Designing a minibinder against a Chloroflexota methyltransferase

A tryptophan, with its broad, flat indole ring, is the most distinctive residue of the site considered here. It lies on a largely helical surface of the target, a class I SAM-dependent methyltransferase from Chloroflexota. The binder is a helical miniprotein of 73 residues. All structures here are computed, and every effect on binding is a judgement drawn from a predicted interface, not a measurement.

Target sequence: MITNQRIRLYEQTTLFDRVGEAIRPGGMALTDHALNLCDLPSGSRLLDVGCGPGAAMAYLSDHYDYQVFGCDPSAQLLQTAYHHGVRSVVRAIGEQLPFASAKLDAIMTECSLSVMQNAEIALQEFARILRPDGYLILNDFYVRNPAGMAAMRCLPVDSCLGGALPQTDIIRRIERHGFRVMVWEDHTDALLIFTAQLIWRHGSMQKFWCRASSHADPMQVQTAIAQAKPGYFLLIAQKGGRDG

Starting binder: MKFFKRLIELIKELDKIGGKKSAIKAFRFFKRIAEEFPDYMDEDEAEEFEEELEEHFKNVAEFFPEYFSKADK

Backbone model:
Amino acid sequence: MITNQRIRLYEQTTLFDRVGEAIRPGGMALTDHALNLCDLPSGSRLLDVGCGPGAAMAYLSDHYDYQVFGCDPSAQLLQTAYHHGVRSVVRAIGEQLPFASAKLDAIMTECSLSVMQNAEIALQEFARILRPDGYLILNDFYVRNPAGMAAMRCLPVDSCLGGALPQTDIIRRIERHGFRVMVWEDHTDALLIFTAQLIWRHGSMQKFWCRASSHADPMQVQTAIAQAKPGYFLLIAQKGGRDG
Amino acid sequence: MKFFKRLIELIKELDKIGGKKSAIKAFRFFKRIAEEFPDYMDEDEAEEFEEELEEHFKNVAEFFPEYFSKADK
């Protein structure tokens, strides 16, 4: 299914004008930090799953000597990427990636896995296309107070917040698919800075949510946030060796 | 710990973009931060945040005295 009844939050690019260099917490500084924790030689092949308009791909091409590819289910965002000169893109969903097995050195996925229809199938695809000892670099939201998770799930917003899990569930999910988690880092300060940027742009988070969705009650959203206390994380994992 | 350094850098960048006429917006921004950020924090984190925000708000007022003298109560 290519499209739903609702416009996905990340496709509403005007909501993020002048919020920063990226439309996600941590920006390119977090990307640089993550790559510094990986052993990826010059010429490594990286895939950005959920590449959107290609900002991270452009950054990587300008600052690193990698072969950078991207995929996203949104034709609108890929058209934007193409117009900005980011051409190594393909329209795909994470659950069915058009890459041969064991051909990639790393996969980056930023604020994307939690919005996929079936994260388990996507992780199987990630494991399939990565070479042995290849890296999975994951940035996304997580729930720091599990008691509030039900409130987050009930939100009528198609975003990474609705799909967020507690840390232990995220790690267990990744490890079930043949990955060894090397790094878990809390970067909730990056989320708070990103939230500050949205408040500056829109005046309040209530105003942001009003603009982002005609179906979401901003007070319901903020109540769920207060209950779940979402955070942001960096996870780096390596695909296991040949025994699998 | 690094959060408040990042927040101050953000405020400096935002002031450069908005210029002098953003003083009221900067004041409203700080009030909104104080009101909304504890929602992301547990009780101990929120208490520490409020103490640090108050300290850094005083530093911001010294950095932008012409803006805060007009917005002063």

In the starting model, the binder's first two helices lie against the target helix bearing Leu192, Ile193, Ala196, Ile199 and Trp200. Each round mutates the parent sequence, meaning the best binder so far, and is compared with it.

Round 1. Glu36Asp is assessed, and the verdict is a predicted loss. In the binder's second helix, Glu36 packs against the target's Ile199 and Met205 and hydrogen bonds to the Met205 backbone. The aspartate variant cannot be placed reliably on the target. It keeps the charge but is one methylene shorter, so reach may matter here. Glu36 stays.

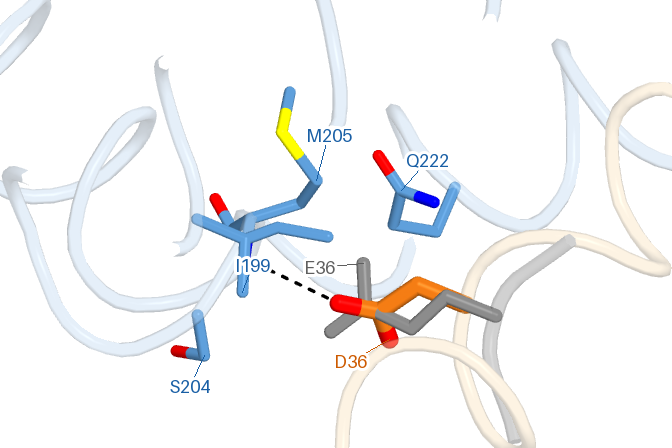
Glu36Asp beside target Ile199, Ser204, Met205 and Gln222, with the old side chain gray, the new one orange and target residues blue. Each close-up shows one of several predicted models, with close polar atoms joined by dashes; the discussion ignores those that don't recur across predictions.

Round 2. The predicted outcome of Glu45Asp is a loss of binding. Glu45, in the binder's third helix, forms a salt bridge with Arg144 in a target loop. With aspartate, the binder's position becomes uncertain, perhaps because the shorter side chain cannot bring its carboxylate to the arginine. Glu45 is retained.

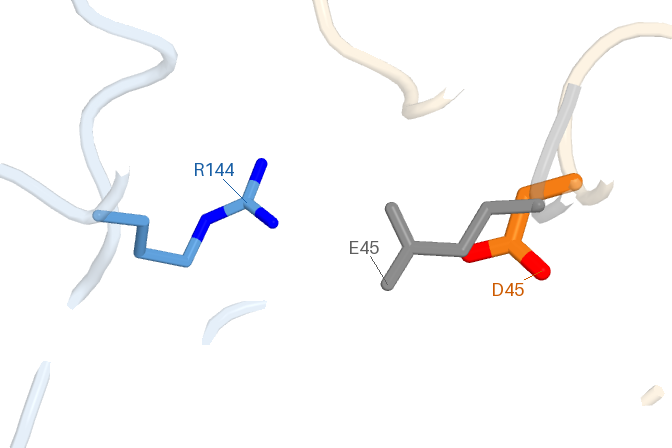
Glu45Asp and the target's Arg144.

Round 3. Against the target, Phe3Leu makes for a better binder in the model. Leucine at this first-helix position touches the target's Leu192 and Ile193, as phenylalanine did, and the binder's Leu7 now reaches Ile193 too. A smaller hydrophobic group may let the helix settle more comfortably. Leu3 enters the parent sequence.

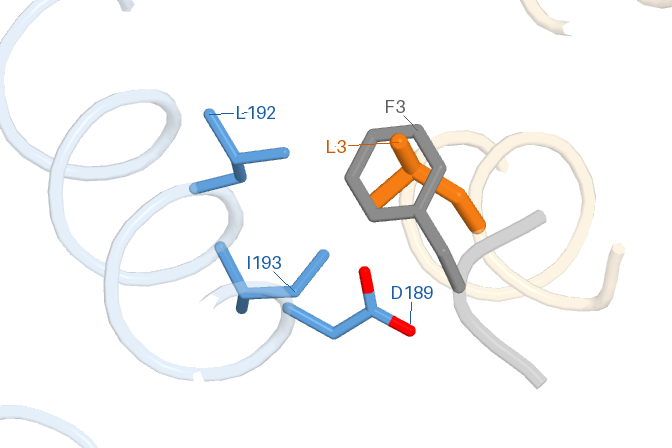
Phe3Leu near the target's Asp189, Leu192 and Ile193.

Round 4. For Phe29Gln, the verdict is a large predicted loss. Phe29 projects from the second helix onto the target's Ala196, Ile199 and Trp200. Glutamine leaves no dependable model of the complex, and its polar amide is probably a poor cover for this nonpolar patch. Phe29 stays.

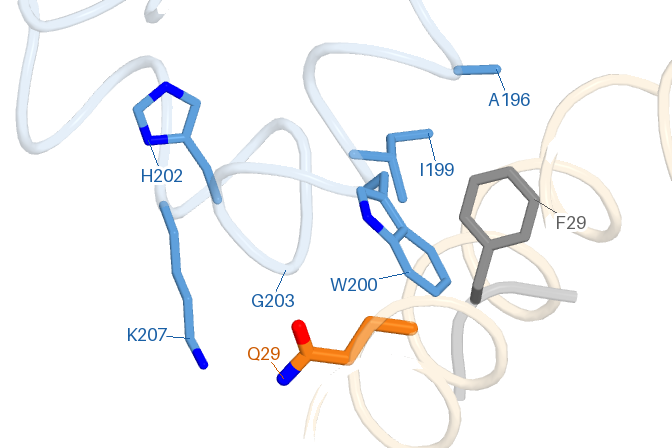
Phe29Gln, overlaid on the parent's pose, near target Ala196, Ile199 and Trp200.

Round 5. The computed outcome of Asp39Leu is a large gain in binding. Near the end of the second helix, leucine keeps aspartate's contact with the target's Ala226 and its backbone hydrogen bond to Lys229, and adds packing against Gln222. Replacing a charge with hydrocarbon plausibly suits this surface. The gain comes even though the binder's Glu36 loses its bond to Met205, and Phe37 and Tyr40 lose touch with target Thr195. Leu39 is carried forward.

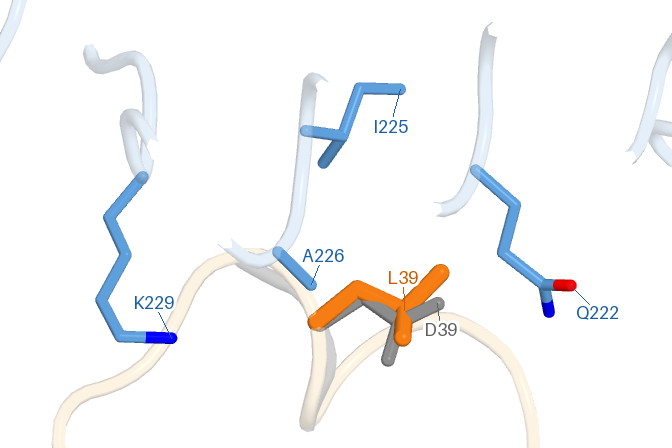
Asp39Leu among the target's Gln222, Ile225, Ala226 and Lys229.

Round 6. Phe37Leu makes for a worse binder, as predicted against this target. In the second helix, Phe37 covers the target's Leu192 and Ala196, whereas leucine touches Leu192 and Thr195. The binder's Glu36 regains its bond to Met205 and Tyr40 returns to Thr195, but these do not compensate. The ring may be needed to reach Ala196, and Phe37 is kept.

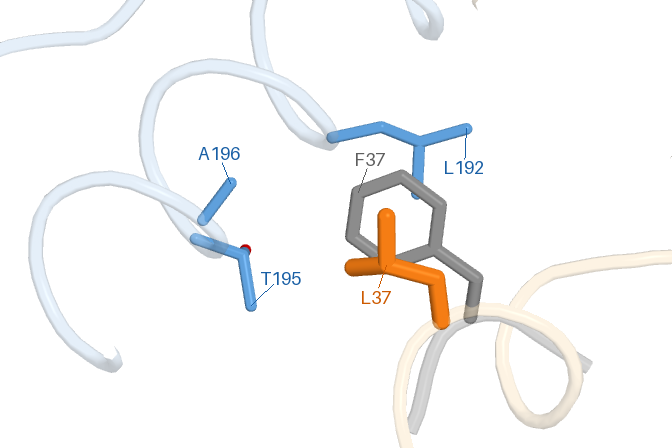
Phe37Leu beside the target's Leu192, Thr195 and Ala196.

Round 7. The verdict on Leu39Tyr is a predicted loss. Tyrosine still lies against the target's Gln222 and Ala226, but the backbone hydrogen bond to Lys229 disappears. A bulky ring may displace the main chain, since both aspartate and leucine allow that bond. Leu39 remains.

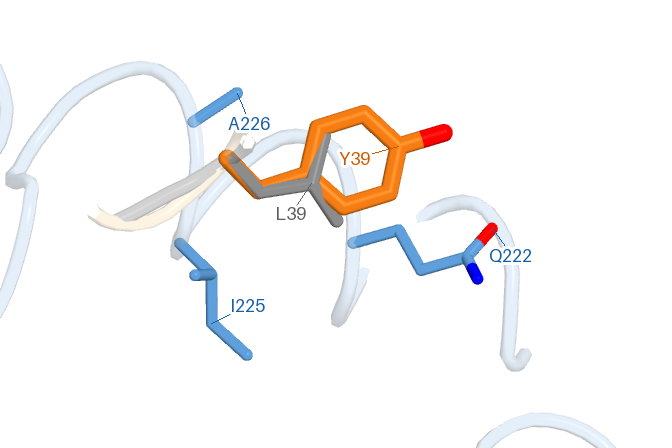
Leu39Tyr near the target's Gln222, Ile225 and Ala226.

Round 8. The expected outcome of Ile11Val is no real change in binding. In the parent sequence, this first-helix isoleucine touches the target's Trp200, and valine does likewise. The extra carbon appears dispensable, but with nothing gained, Ile11 stays.

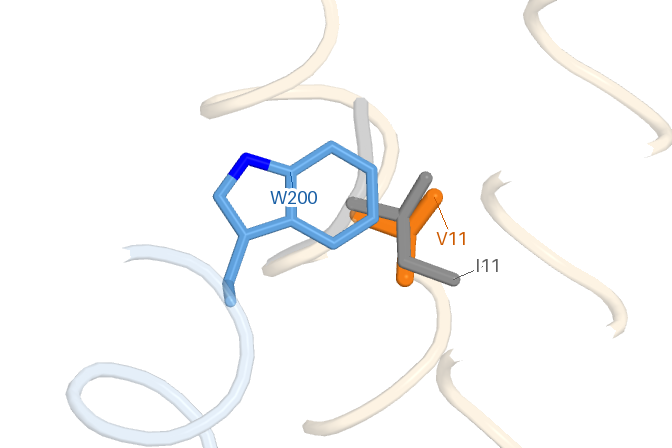
Ile11Val beside the target's Trp200.

Round 9. Against the target, Ala26Ile is predicted to make a better binder. Alanine in the second helix only grazes the target's Trp200, while isoleucine rests against it. The larger side chain probably fills space beside the indole, outweighing a lost contact between the binder's Leu3 and target Ile193. Ile26 joins the parent sequence.

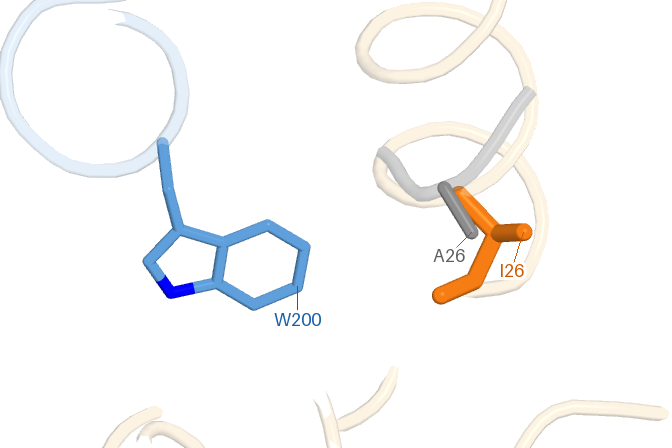
Ala26Ile and the target's Trp200.

Round 10. Ile33Lys is assessed, and the verdict is a large predicted loss. Ile33, in the second helix, sits on the target's Ala196. With lysine, no convincing binding arrangement emerges, probably because a charge is costly to bury against an alanine methyl group. Ile33 is retained.

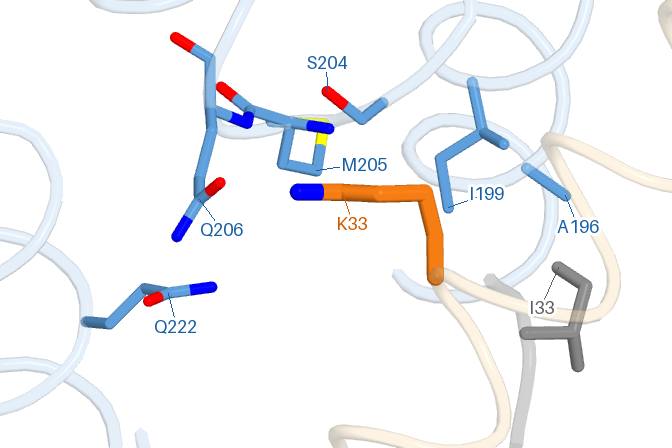
Ile33Lys, superimposed on the parent's pose, near target Ala196, Ile199 and Met205.

Round 11. The computed outcome of Glu36Asp with Phe64Tyr is a large loss of binding. Glu36 by now hydrogen bonds to the target's Gln222; aspartate loses that bond but still packs against Ile199 and Met205. The binder's Ile11 also leaves Trp200. Loop position 64 makes no lasting target contact with either ring. Aspartate is suspect after round 1, but the two effects cannot be separated here, and neither mutation is kept.

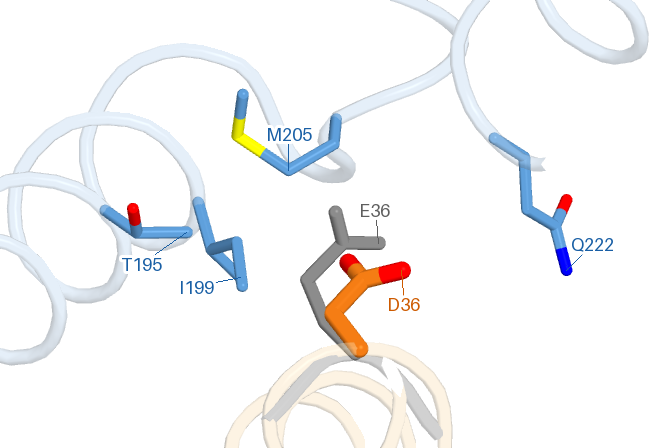
Glu36Asp near the target's Thr195, Ile199, Met205 and Gln222.

Round 12. Together, Arg6Met and Arg32Gln make for an essentially unchanged binder in the model. In the first helix, methionine keeps arginine's packing against the target's Asp189 and Ile193 but gives up a salt bridge to Asp189. In the second, glutamine keeps the contact with target Ile199 and adds Ser204. The effects may cancel, or both may be small. The parent sequence stands.

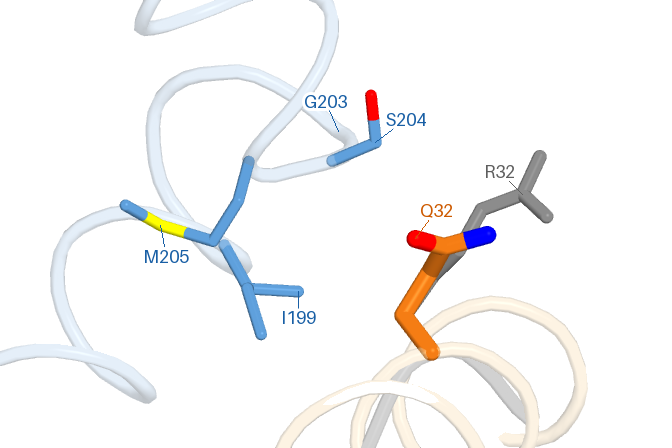
Arg32Gln beside the target's Ile199, Gly203, Ser204 and Met205.

Round 13. For Tyr40Arg, the verdict is a large predicted loss. Tyr40 ends the second helix, packing against the target's Leu191, Leu192, Ile225 and Pro230 while its backbone hydrogen bonds to Arg144. The arginine variant has no trustworthy placement. A positive charge likely suits neither this hydrophobic pocket nor the neighbouring target arginine. Tyr40 stays.

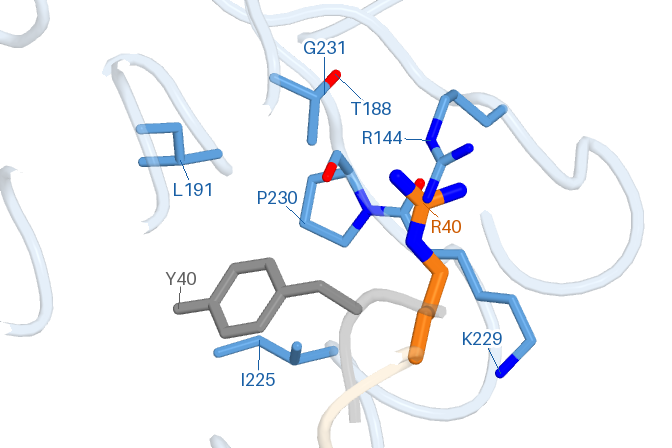
Tyr40Arg, laid over the parent's pose, among target Arg144, Leu191, Ile225 and Pro230.

Round 14. The predicted outcome of Glu13Lys with Arg32Gln is a gain in binding. Gln32 again adds the target's Ser204 to its Ile199 contact, while first-helix position 13 has no consistent target contact before or after. The binder's Asp15 now touches Trp200 and Lys25 hydrogen bonds to that residue's backbone, although Glu36 loses its bond to Gln222. Neither mutation is tested alone, so the credit belongs to the pair, and both are carried forward.

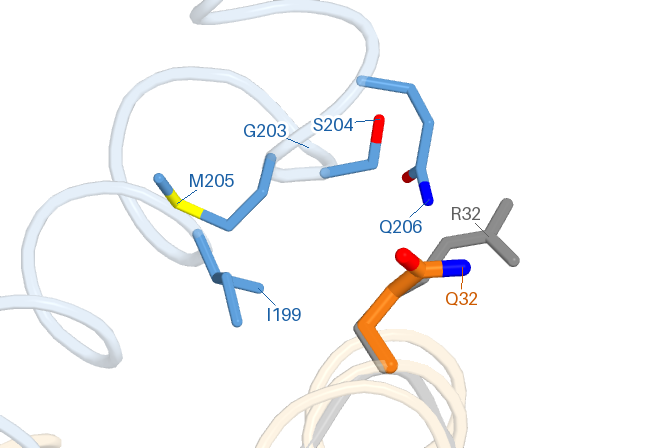
Arg32Gln near the target's Ile199, Ser204, Met205 and Gln206.

Round 15. Against the target, Lys2Arg makes for a binder of much the same predicted strength. Lysine at the start of the first helix has no regular partner, whereas arginine forms a salt bridge with the target's Asp189. An ion pair at the edge may be worth little in competition with water. Lys2 remains.

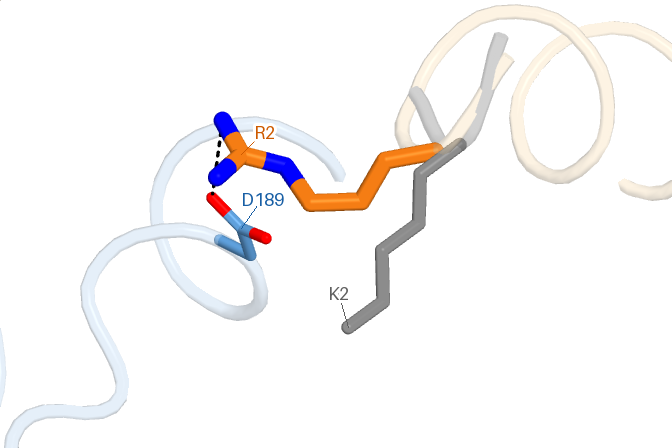
Lys2Arg and the target's Asp189.

Round 16. The verdict on Ile8Lys with Phe37Leu is a large predicted loss. Leu37 trades the target's Leu192 and Ala196 for Thr195, and position 8 in the first helix stays clear of the target. That helix seems to shift: Leu3 gains target Leu192 and Ile193, but Ile11 and Asp15 leave Trp200, and Leu14 leaves Gln197. Phe37Leu was unfavorable alone in an earlier parent, and the lysine may also disturb the binder's own packing. Both are discarded.

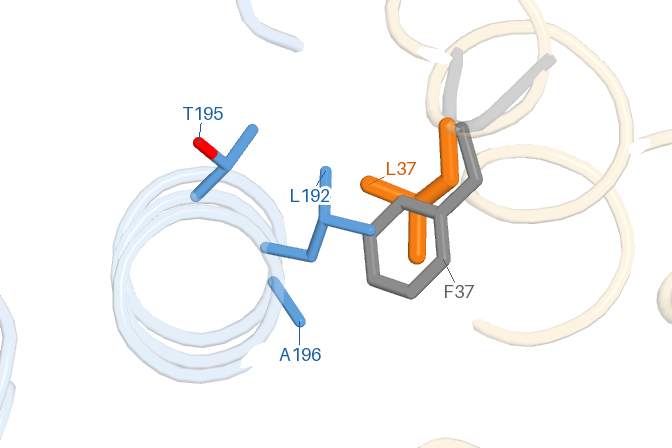
Phe37Leu against the target's Leu192, Thr195 and Ala196.

Round 17. The modelled outcome of Gln32Gly is a loss of binding. Glutamine packs against the target's Ile199 and Ser204, while glycine scarcely brushes Ile199. The binder's Leu7 also loses Ile193, and Lys25 its bond to Trp200. Glycine removes contact surface and may loosen the second helix, so Gln32 stays.

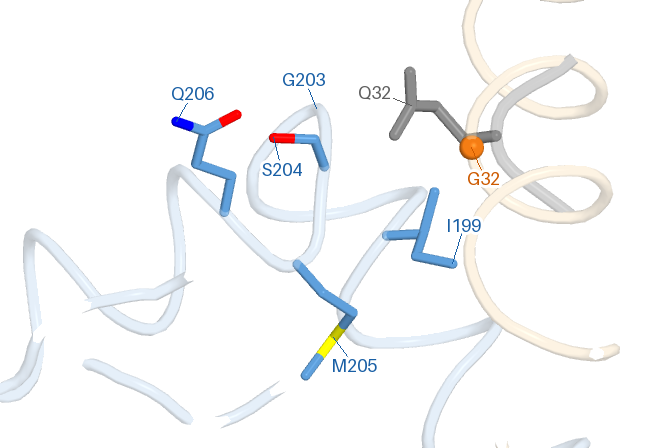
Gln32Gly near the target's Ile199, Gly203 and Ser204.

Round 18. Lys20Asp with Glu36Asp makes for a worse binder by prediction. Position 20, early in the second helix, has no persistent target contact in either form. Asp36 keeps the packing against target Ile199 and Met205 and even gains a hydrogen bond to Gln222, so its own contacts do not explain the result. Elsewhere, the binder's Asp15 contact and Lys25 hydrogen bond with Trp200 are lost. Neither mutation is adopted.

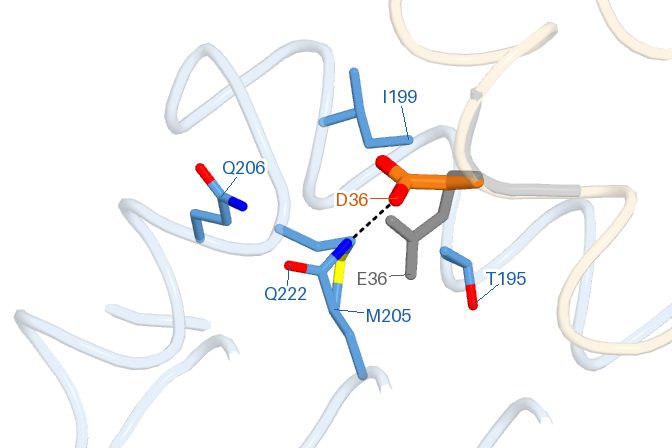
Glu36Asp among the target's Ile199, Met205, Gln206 and Gln222.

The best design is the one from round 14, carrying Phe3Leu, Glu13Lys, Ala26Ile, Arg32Gln and Asp39Leu. Its interface is modelled with confidence, and it is predicted to bind far better than the starting design.

Final binder: MKLFKRLIELIKKLDKIGGKKSAIKIFRFFKQIAEEFPLYMDEDEAEEFEEELEEHFKNVAEFFPEYFSKADK

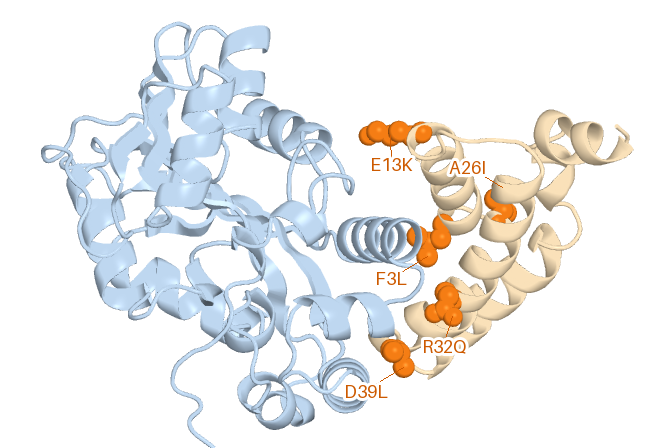
The final complex, with the target pale blue, the binder pale orange and side chains that differ from the start as orange spheres.

For this target, the predictions favor broad hydrophobic coverage of the helix from Leu192 to Trp200. The binder supplies it through Phe29, Ile33 and Phe37 around the target's Ala196, with Leu7, Leu10, Leu14 and a branched residue at position 11 alongside. Isoleucine is preferred to alanine at binder position 26, beside Trp200, and leucine to phenylalanine at position 3. Further along, the target favors the binder's Tyr40 ring in the pocket formed by Leu191, Leu192, Ile225 and Pro230, and a leucine at position 39 that packs against Gln222 and Ala226 while preserving the backbone bond to Lys229.

Among the binder's polar positions, the predictions favor glutamate over aspartate at 36 and at 45, the partner of target Arg144, and a side chain such as glutamine at 32. Salt bridges to the target's Asp189 show no clear benefit. The changes to avoid are polar or charged replacements at binder positions 29, 33 and 40, a smaller residue at 37, a bulky ring at 39 and glycine at 32.